Changes to a minibinder against a DUF3846 domain-containing protein

The target is a DUF3846 domain-containing protein from Oscillospiraceae.

Target sequence: MKVVIVEPNKPAYATEIGDDYKSIHDAVGGLIEPIYFLKEQGVVMVGNEEAKLLNMEGNRRFPEGIVAGPFIICGDNGEDFCSLTDEQCAKYVDMFSQPHTITQDEVEQDMKIEISFF

Starting binder, 91 residues: YHIKLSKEKFKKNAKRYKSALKARSKGGLGLKDEKLKELVIEVADKLLSMKSDKDMEKEVKEKFGKYSKLEFIRLVKKAIFLVELKILQAQ

Modelled complex:
Amino acid sequence: MKVVIVEPNKPAYATEIGDDYKSIHDAVGGLIEPIYFLKEQGVVMVGNEEAKLLNMEGNRRFPEGIVAGPFIICGDNGEDFCSLTDEQCAKYVDMFSQPHTITQDEVEQDMKIEISFF
Amino acid sequence: YHIKLSKEKFKKNAKRYKSALKARSKGGLGLKDEKLKELVIEVADKLLSMKSDKDMEKEVKEKFGKYSKLEFIRLVKKAIFLVELKILQAQ
């Protein structure tokens, strides 16, 4: 499965990983968390559900908040995660080419939570 | 960052989340404490049956409110995951 890997303090890169749960789990360092910050249809970010509990570094800023710890970008065909196209790999490598500088204080401030049932 | 649950909105859009929830479900709850697992499952079952947003908020605060801020977030996210998974499986 072709993916883009985005790690704290590093430029993003394209690589191939297994499409099984263990491969994705190991790529993000734990229990996976789907993240819906990208607008492109058929693409998903997958991070670590417990990144902030595990004291992982801040990775990238989004309008929706800070993502901590490593995340991957992969395809989503509505049934399973799948490979990105080569064009998608190039797009997201470029989009995440520049690491963000994020302090631990900023990660902690970003954990201000509003829970909404509706 | 904002934790949300709308059971009706989720039901209408469940197809969008199917692959992600299927993949996430293979990880289980990620909890070692069996009593804590049972509590999360109990809360999820109650949230699934509740119709009032106010009652759901009260349930979560009552059952998880004694924990630290980070643990509270963790437990609420796991309970919501179970609610969503059960809604998806009932489709």
């Amino acid at each position: 499965m072709k993916v883009v890997i985005v790690e704290p303090n590093k430029p993003a890169y394209a690589t191939e990983i297994g499409d099984d749960y263990k491969s994705i789990h190991d790529a993000v360092g734990g229990l996976i968390e789907p993240i819906y910050f990208l607008k492109e249809q058929g693409v998903v970010m997958v991070g670590n559900e417990e990144a902030k509990l595990l004291n992982m570094e801040g990775n990238r800023r989004f309008p929706e908040g800070i993502v901590a710890g490593p995340f991957i970008i992969c395809g989503d065909n509505g049934e399973d995660f799948c490979s990105l196209t080569d064009e998608q790999c190039a797009k997201y490598v470029d989009m995440f080419s520049q690491p963000h500088t994020i302090t631990q204080d900023e990660v902690e401030q970003d954990m201000k939570i509003e829970i909404s049932f509706f | 960052y904002h934790i949300k649950l709308s059971k009706e909105k989720f039901k209408k859009n469940a197809k969008r989340y199917k692959s992600a929830l299927k993949a996430r479900s293979k990880g289980g709850l990620g909890l070692k404490d069996e009593k804590l697992k049972e509590l999360v499952i109990e809360v999820a079952d109650k949230l699934l049956s509740m119709k009032s947003d106010k009652d759901m908020e009260k349930e979560v605060k009552e059952k998880f409110g004694k924990y630290s801020k980070l643990e509270f977030i963790r437990l609420v996210k796991k309970a919501i995951f179970l609610v969503e998974l059960k809604i998806l499986q009932a489709q």

All structures and binding effects here are computed predictions, not measurements.

Step 1. The predicted verdict on arginine 24 to asparagine is reduced binding. In the binder's first helix, Arg24 lies against target Leu31 and Ile32 and forms a salt bridge with Glu49. Short, neutral asparagine keeps only Ile32, suggesting that reach and charge matter. The starting design remains the reference.

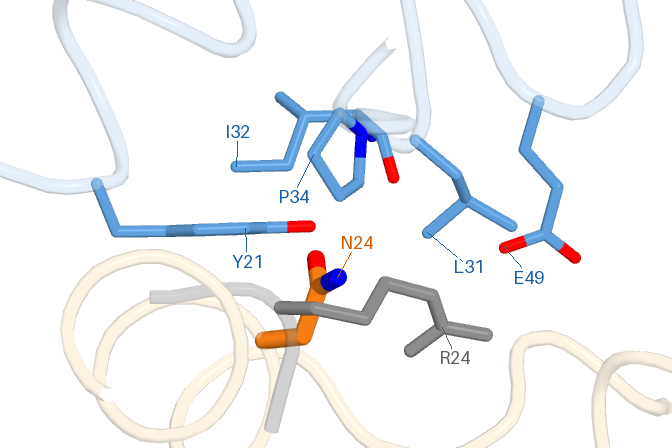
Arginine 24 to asparagine near target Leu31, Ile32 and Glu49, with the old side chain gray, the new one orange and target residues blue. In every panel, a dashed line is a polar contact in that particular model; the discussion ignores those that don't recur across predictions.

Step 2. There is reason to expect that lysine 15 to asparagine, lysine 18 to arginine and aspartate 53 to isoleucine together weaken binding. Binder Lys18 pairs with target Glu79, whereas arginine only grazes it and Gly78. Asn15 loses a faint touch on target Gly78, and Ile53 brushes target Phe117. The lost salt bridge is a plausible cause, but no change is isolated.

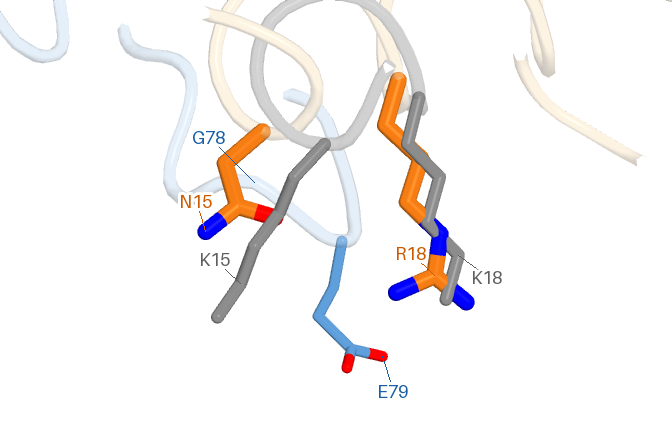
Lysine 18 to arginine and lysine 15 to asparagine, with target Gly78 and Glu79.

Step 3. Swapped into the reference, serine 19 to glutamine is predicted to impair binding. Binder Ser19 hydrogen-bonds to target Asp76. Glutamine reaches target Phe81 but loses that bond, and binder Lys22 loses its links to target Asp80 and the Glu79 backbone. The longer side chain may crowd this loop.

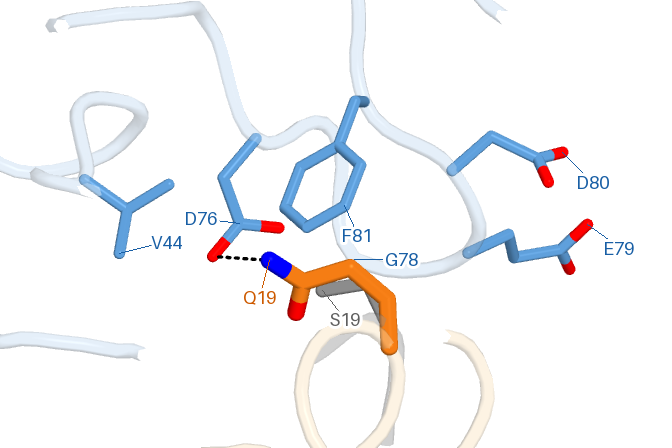
Serine 19 to glutamine, with target Asp76, Glu79, Asp80 and Phe81.

Step 4. My read on alanine 20 to phenylalanine is probably no real difference in predicted affinity. Binder Ala20 rests against target Pro34 and Phe81. The ring keeps Pro34 and trades Phe81 for Ile32 and Glu33, apparently an even exchange. The change is not kept.

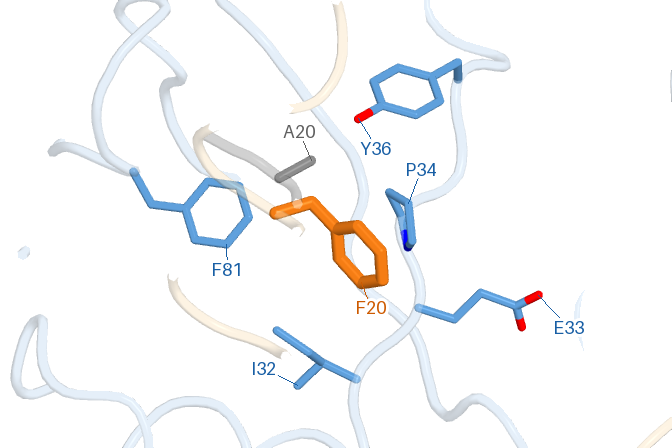
Alanine 20 to phenylalanine, with target Ile32, Glu33, Pro34 and Phe81.

Step 5. Combining leucine 5 to isoleucine, serine 6 to alanine and arginine 74 to lysine strongly disfavors modelled binding. The binder cannot be placed reliably, so its new contacts are unknown. In the reference, Leu5 and Ser6 only skim the target's tail, while Arg74, in the fourth helix, pairs with target Glu50 and leans on Leu53. Lysine's shorter reach might matter, though the changes cannot be separated.

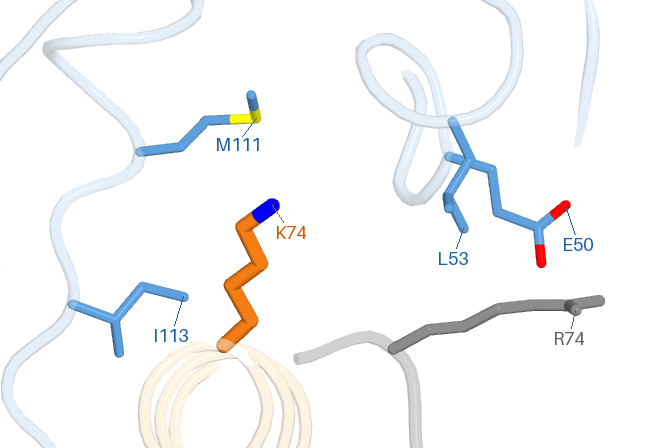
Arginine 74 to lysine, overlaid on the reference pose near target Glu50 and Leu53.

Step 6. The computed verdict on aspartate 53 to glutamate is reduced binding. Neither side chain, in the binder's third helix, holds a steady target contact. Binder Arg24 slips off target Leu31, but the contacts do not explain why.

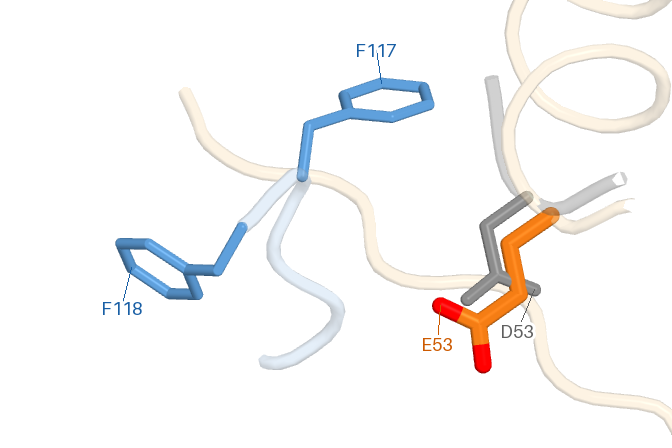
Aspartate 53 to glutamate, with target Phe117 and Phe118.

Step 7. Glutamate 57 to alanine is expected to make binding neither stronger nor weaker. Binder Glu57 has no stable partner on the target, while alanine meets target Phe117. That small hydrophobic contact seems to add little, and the reference stands.

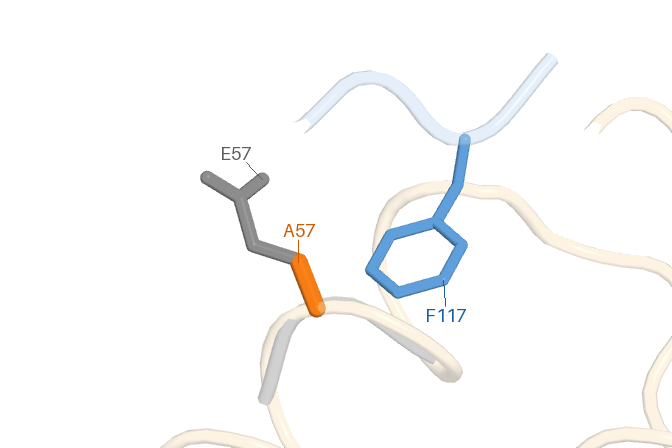
Glutamate 57 to alanine, with target Phe117.

Step 8. Placed in the reference, arginine 24 to alanine sharply impairs predicted binding. Like asparagine, alanine keeps target Ile32 and gives up Leu31 and the Glu49 salt bridge. The steeper loss may reflect how little space a methyl group fills. New hydrogen bonds from binder Ser19 to the target backbone do not compensate.

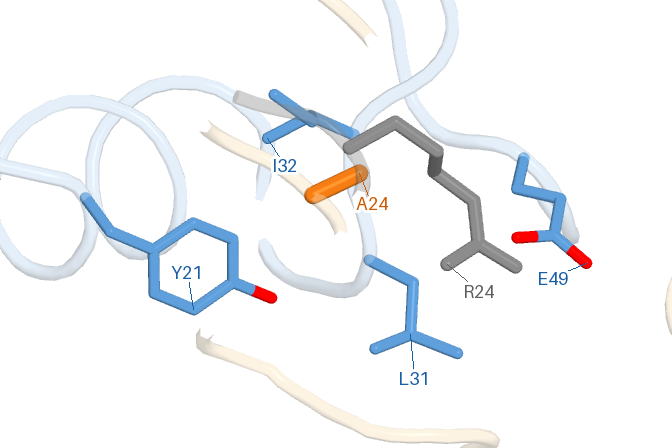
Arginine 24 to alanine, with target Leu31, Ile32 and Glu49.

Step 9. I read alanine 23 to glycine, aspartate 53 to tyrosine and lysine 69 to leucine as probably a large loss in modelled affinity. No trustworthy binding arrangement emerges. In the reference, binder Ala23 touches target Phe81, and binder Lys69 touches target Met111. Glycine removes a methyl group and can loosen a helix, but any of the changes could be responsible.

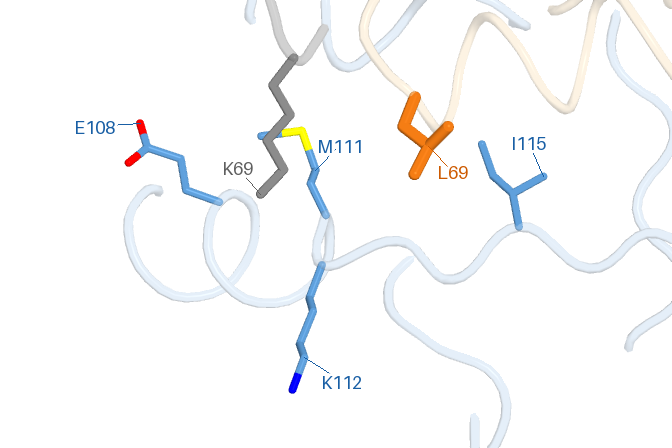
Lysine 69 to leucine, overlaid on the reference pose near target Met111 and Ile115.

Step 10. Together, alanine 20 to valine, aspartate 53 to leucine and glutamate 57 to valine disfavor predicted binding. The binder shifts, with Val20 adding target Val44 and Val46, Leu53 grazing target Ile115, and Val57 making no lasting contact. The binder's N-terminal loop gains backbone hydrogen bonds to target Ile113 and Ile115, but its Lys18 loses target Glu79. The new contacts apparently do not repay the displacement.

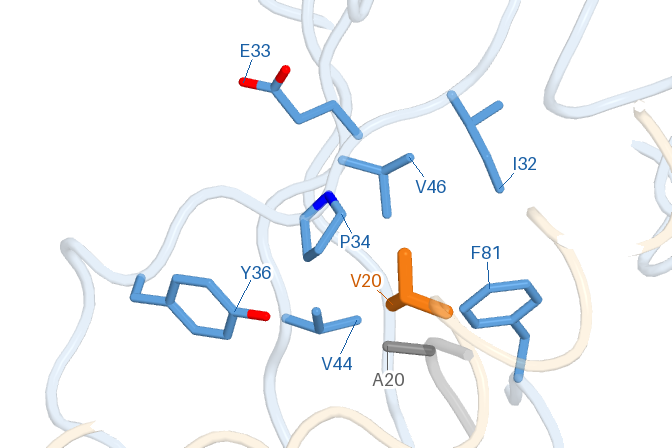
Alanine 20 to valine, with target Pro34, Val44, Val46 and Phe81.

Step 11. The predicted verdict on leucine 5 to phenylalanine, lysine 12 to glutamate and alanine 79 to valine is unchanged binding. Binder Leu5 only brushes target Ser116 and Phe118, and none of the new side chains engages the target steadily, which may explain the tolerance. None is kept.

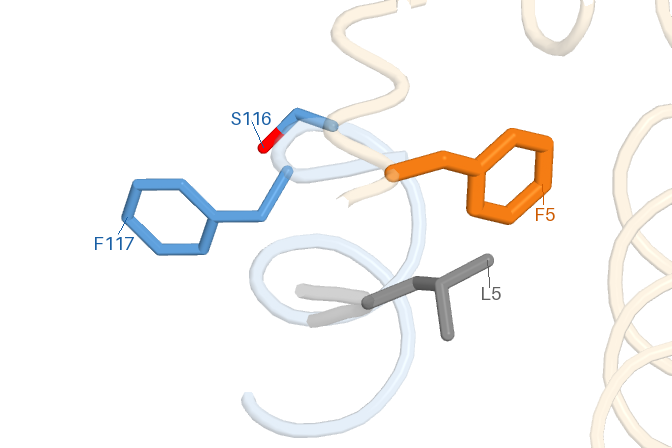
Leucine 5 to phenylalanine, with target Ser116 and Phe117.

Step 12. There is reason to expect that alanine 23 to methionine strengthens binding. Where binder Ala23 reaches only target Phe81, methionine also meets target Tyr21, Ile24 and Ile32. Its long, flexible, nonpolar side chain appears to fill a hydrophobic hollow. Binder Arg24 and Lys4 also gain hydrogen bonds to the backbones of target Ile32 and Phe118, respectively. This design becomes the reference.

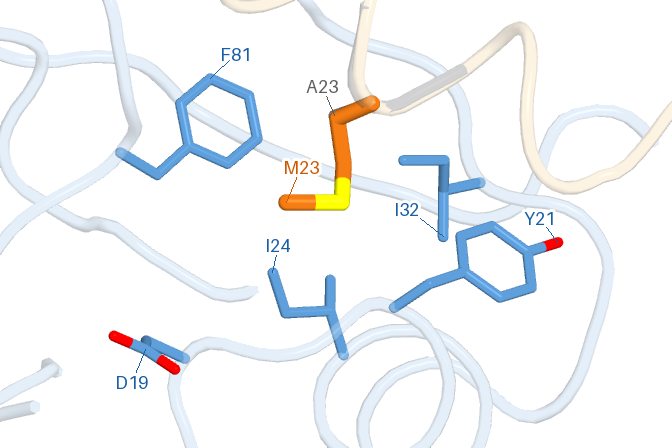
Alanine 23 to methionine, with target Tyr21, Ile24, Ile32 and Phe81.

Step 13. Introduced into the new reference, arginine 24 to tyrosine is predicted to impair binding. Tyrosine still touches target Ile32 and hydrogen-bonds to Glu49, but loses the salt bridge, the Leu31 contact and the bond to the Ile32 backbone. Binder Arg74 takes up a salt bridge with Glu49, yet bulk and a hydroxyl seem an incomplete substitute for Arg24.

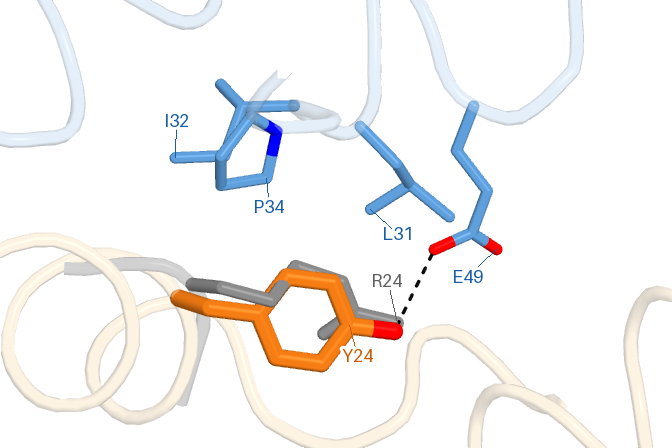
Arginine 24 to tyrosine, with target Leu31, Ile32 and Glu49.

Step 14. My read on histidine 2 to tyrosine, arginine 24 to tyrosine and phenylalanine 72 to leucine is probably a steep drop in computed affinity. The binder's placement becomes too uncertain to read contacts from. In the reference, its Phe72 lies against target Ile115, and its His2 skims Ile115 and Ser116. Tyr24 alone costs less, so one or both of the other changes likely add to the loss.

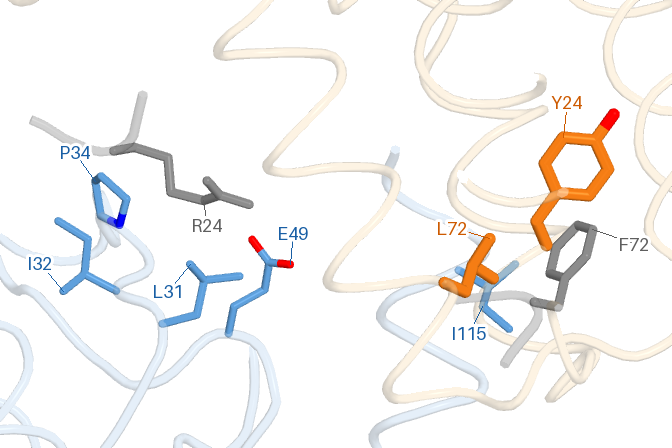
Arginine 24 to tyrosine and phenylalanine 72 to leucine, overlaid on the reference pose near target Ile32, Glu49 and Ile115.

Step 15. As a group, tyrosine 17 to glutamine, serine 19 to proline and leucine 70 to lysine favor predicted binding. Binder Gln17 keeps target Tyr36 and adds Pro34. Pro19 gives up serine's hydrogen bond but nestles against target Asp76 and the loop from Gly78 to Phe81, so compactness may matter more than that bond. Lys70's aliphatic stem preserves contact with target Leu53 and Met111, while its amine hydrogen-bonds to Asn55. No single change can be credited, and all three enter the reference.

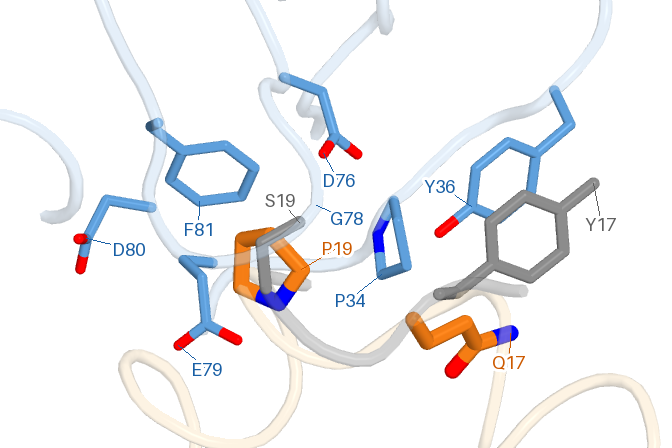
Serine 19 to proline and tyrosine 17 to glutamine, with target Pro34, Tyr36, Asp76 and Gly78 through Phe81.

Step 16. The modelled verdict on serine 6 to tyrosine is reduced binding. Binder Ser6 lightly touches target Phe118, whereas Tyr6 forms a backbone hydrogen bond with target Ile115. Binder Ala20 also regains target Phe81, so the contacts leave the loss unexplained. The change is not kept.

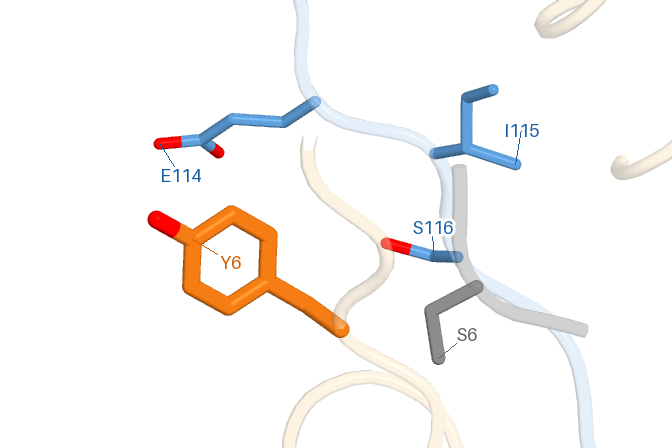
Serine 6 to tyrosine near target Glu114, Ile115 and Ser116, with the old binder overlaid on the new pose.

The best design overall comes from step 15 and carries Gln17, Pro19, Met23 and Lys70. It is predicted to bind far better than the start, with a confidently modelled interface.

Final sequence: YHIKLSKEKFKKNAKRQKPALKMRSKGGLGLKDEKLKELVIEVADKLLSMKSDKDMEKEVKEKFGKYSKKEFIRLVKKAIFLVELKILQAQ

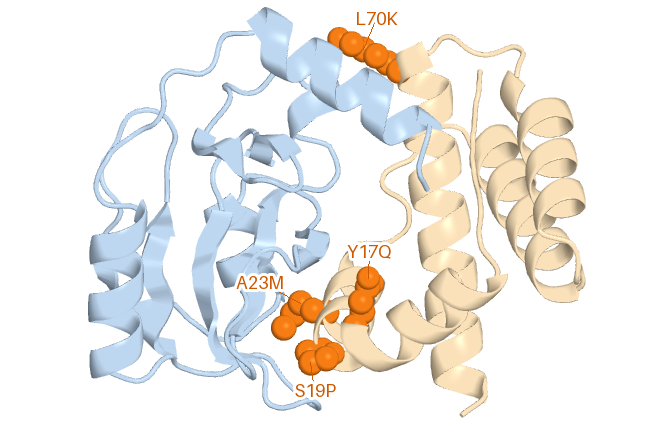
The final complex, with the target pale blue, the binder pale orange and the changed side chains as orange spheres.

For this target, the predictions favor a binder that surrounds hydrophobic contacts with positive charge. In the first helix, that means methionine at 23 against target Tyr21, Ile32 and Phe81, and arginine at 24 reaching Leu31 and Glu49. A compact residue at 19 suits the target's acidic loop, with binder Lys18 and Lys22 pairing with its Glu79 and Asp80. In the fourth helix, binder Arg74, Lys77 and Lys78 meet target Glu33, Glu49 and Glu50, though none is tested alone. Binder Gln17, near target Tyr36, and Lys70, near target Asn55, are supported only in combination with Pro19.

The predictions argue against replacing binder Arg24 with a neutral residue, small or large, and against glutamine at 19, glutamate at 53 or tyrosine at 6. Extra hydrophobic bulk pays off at 23, but shows no predicted benefit at 20.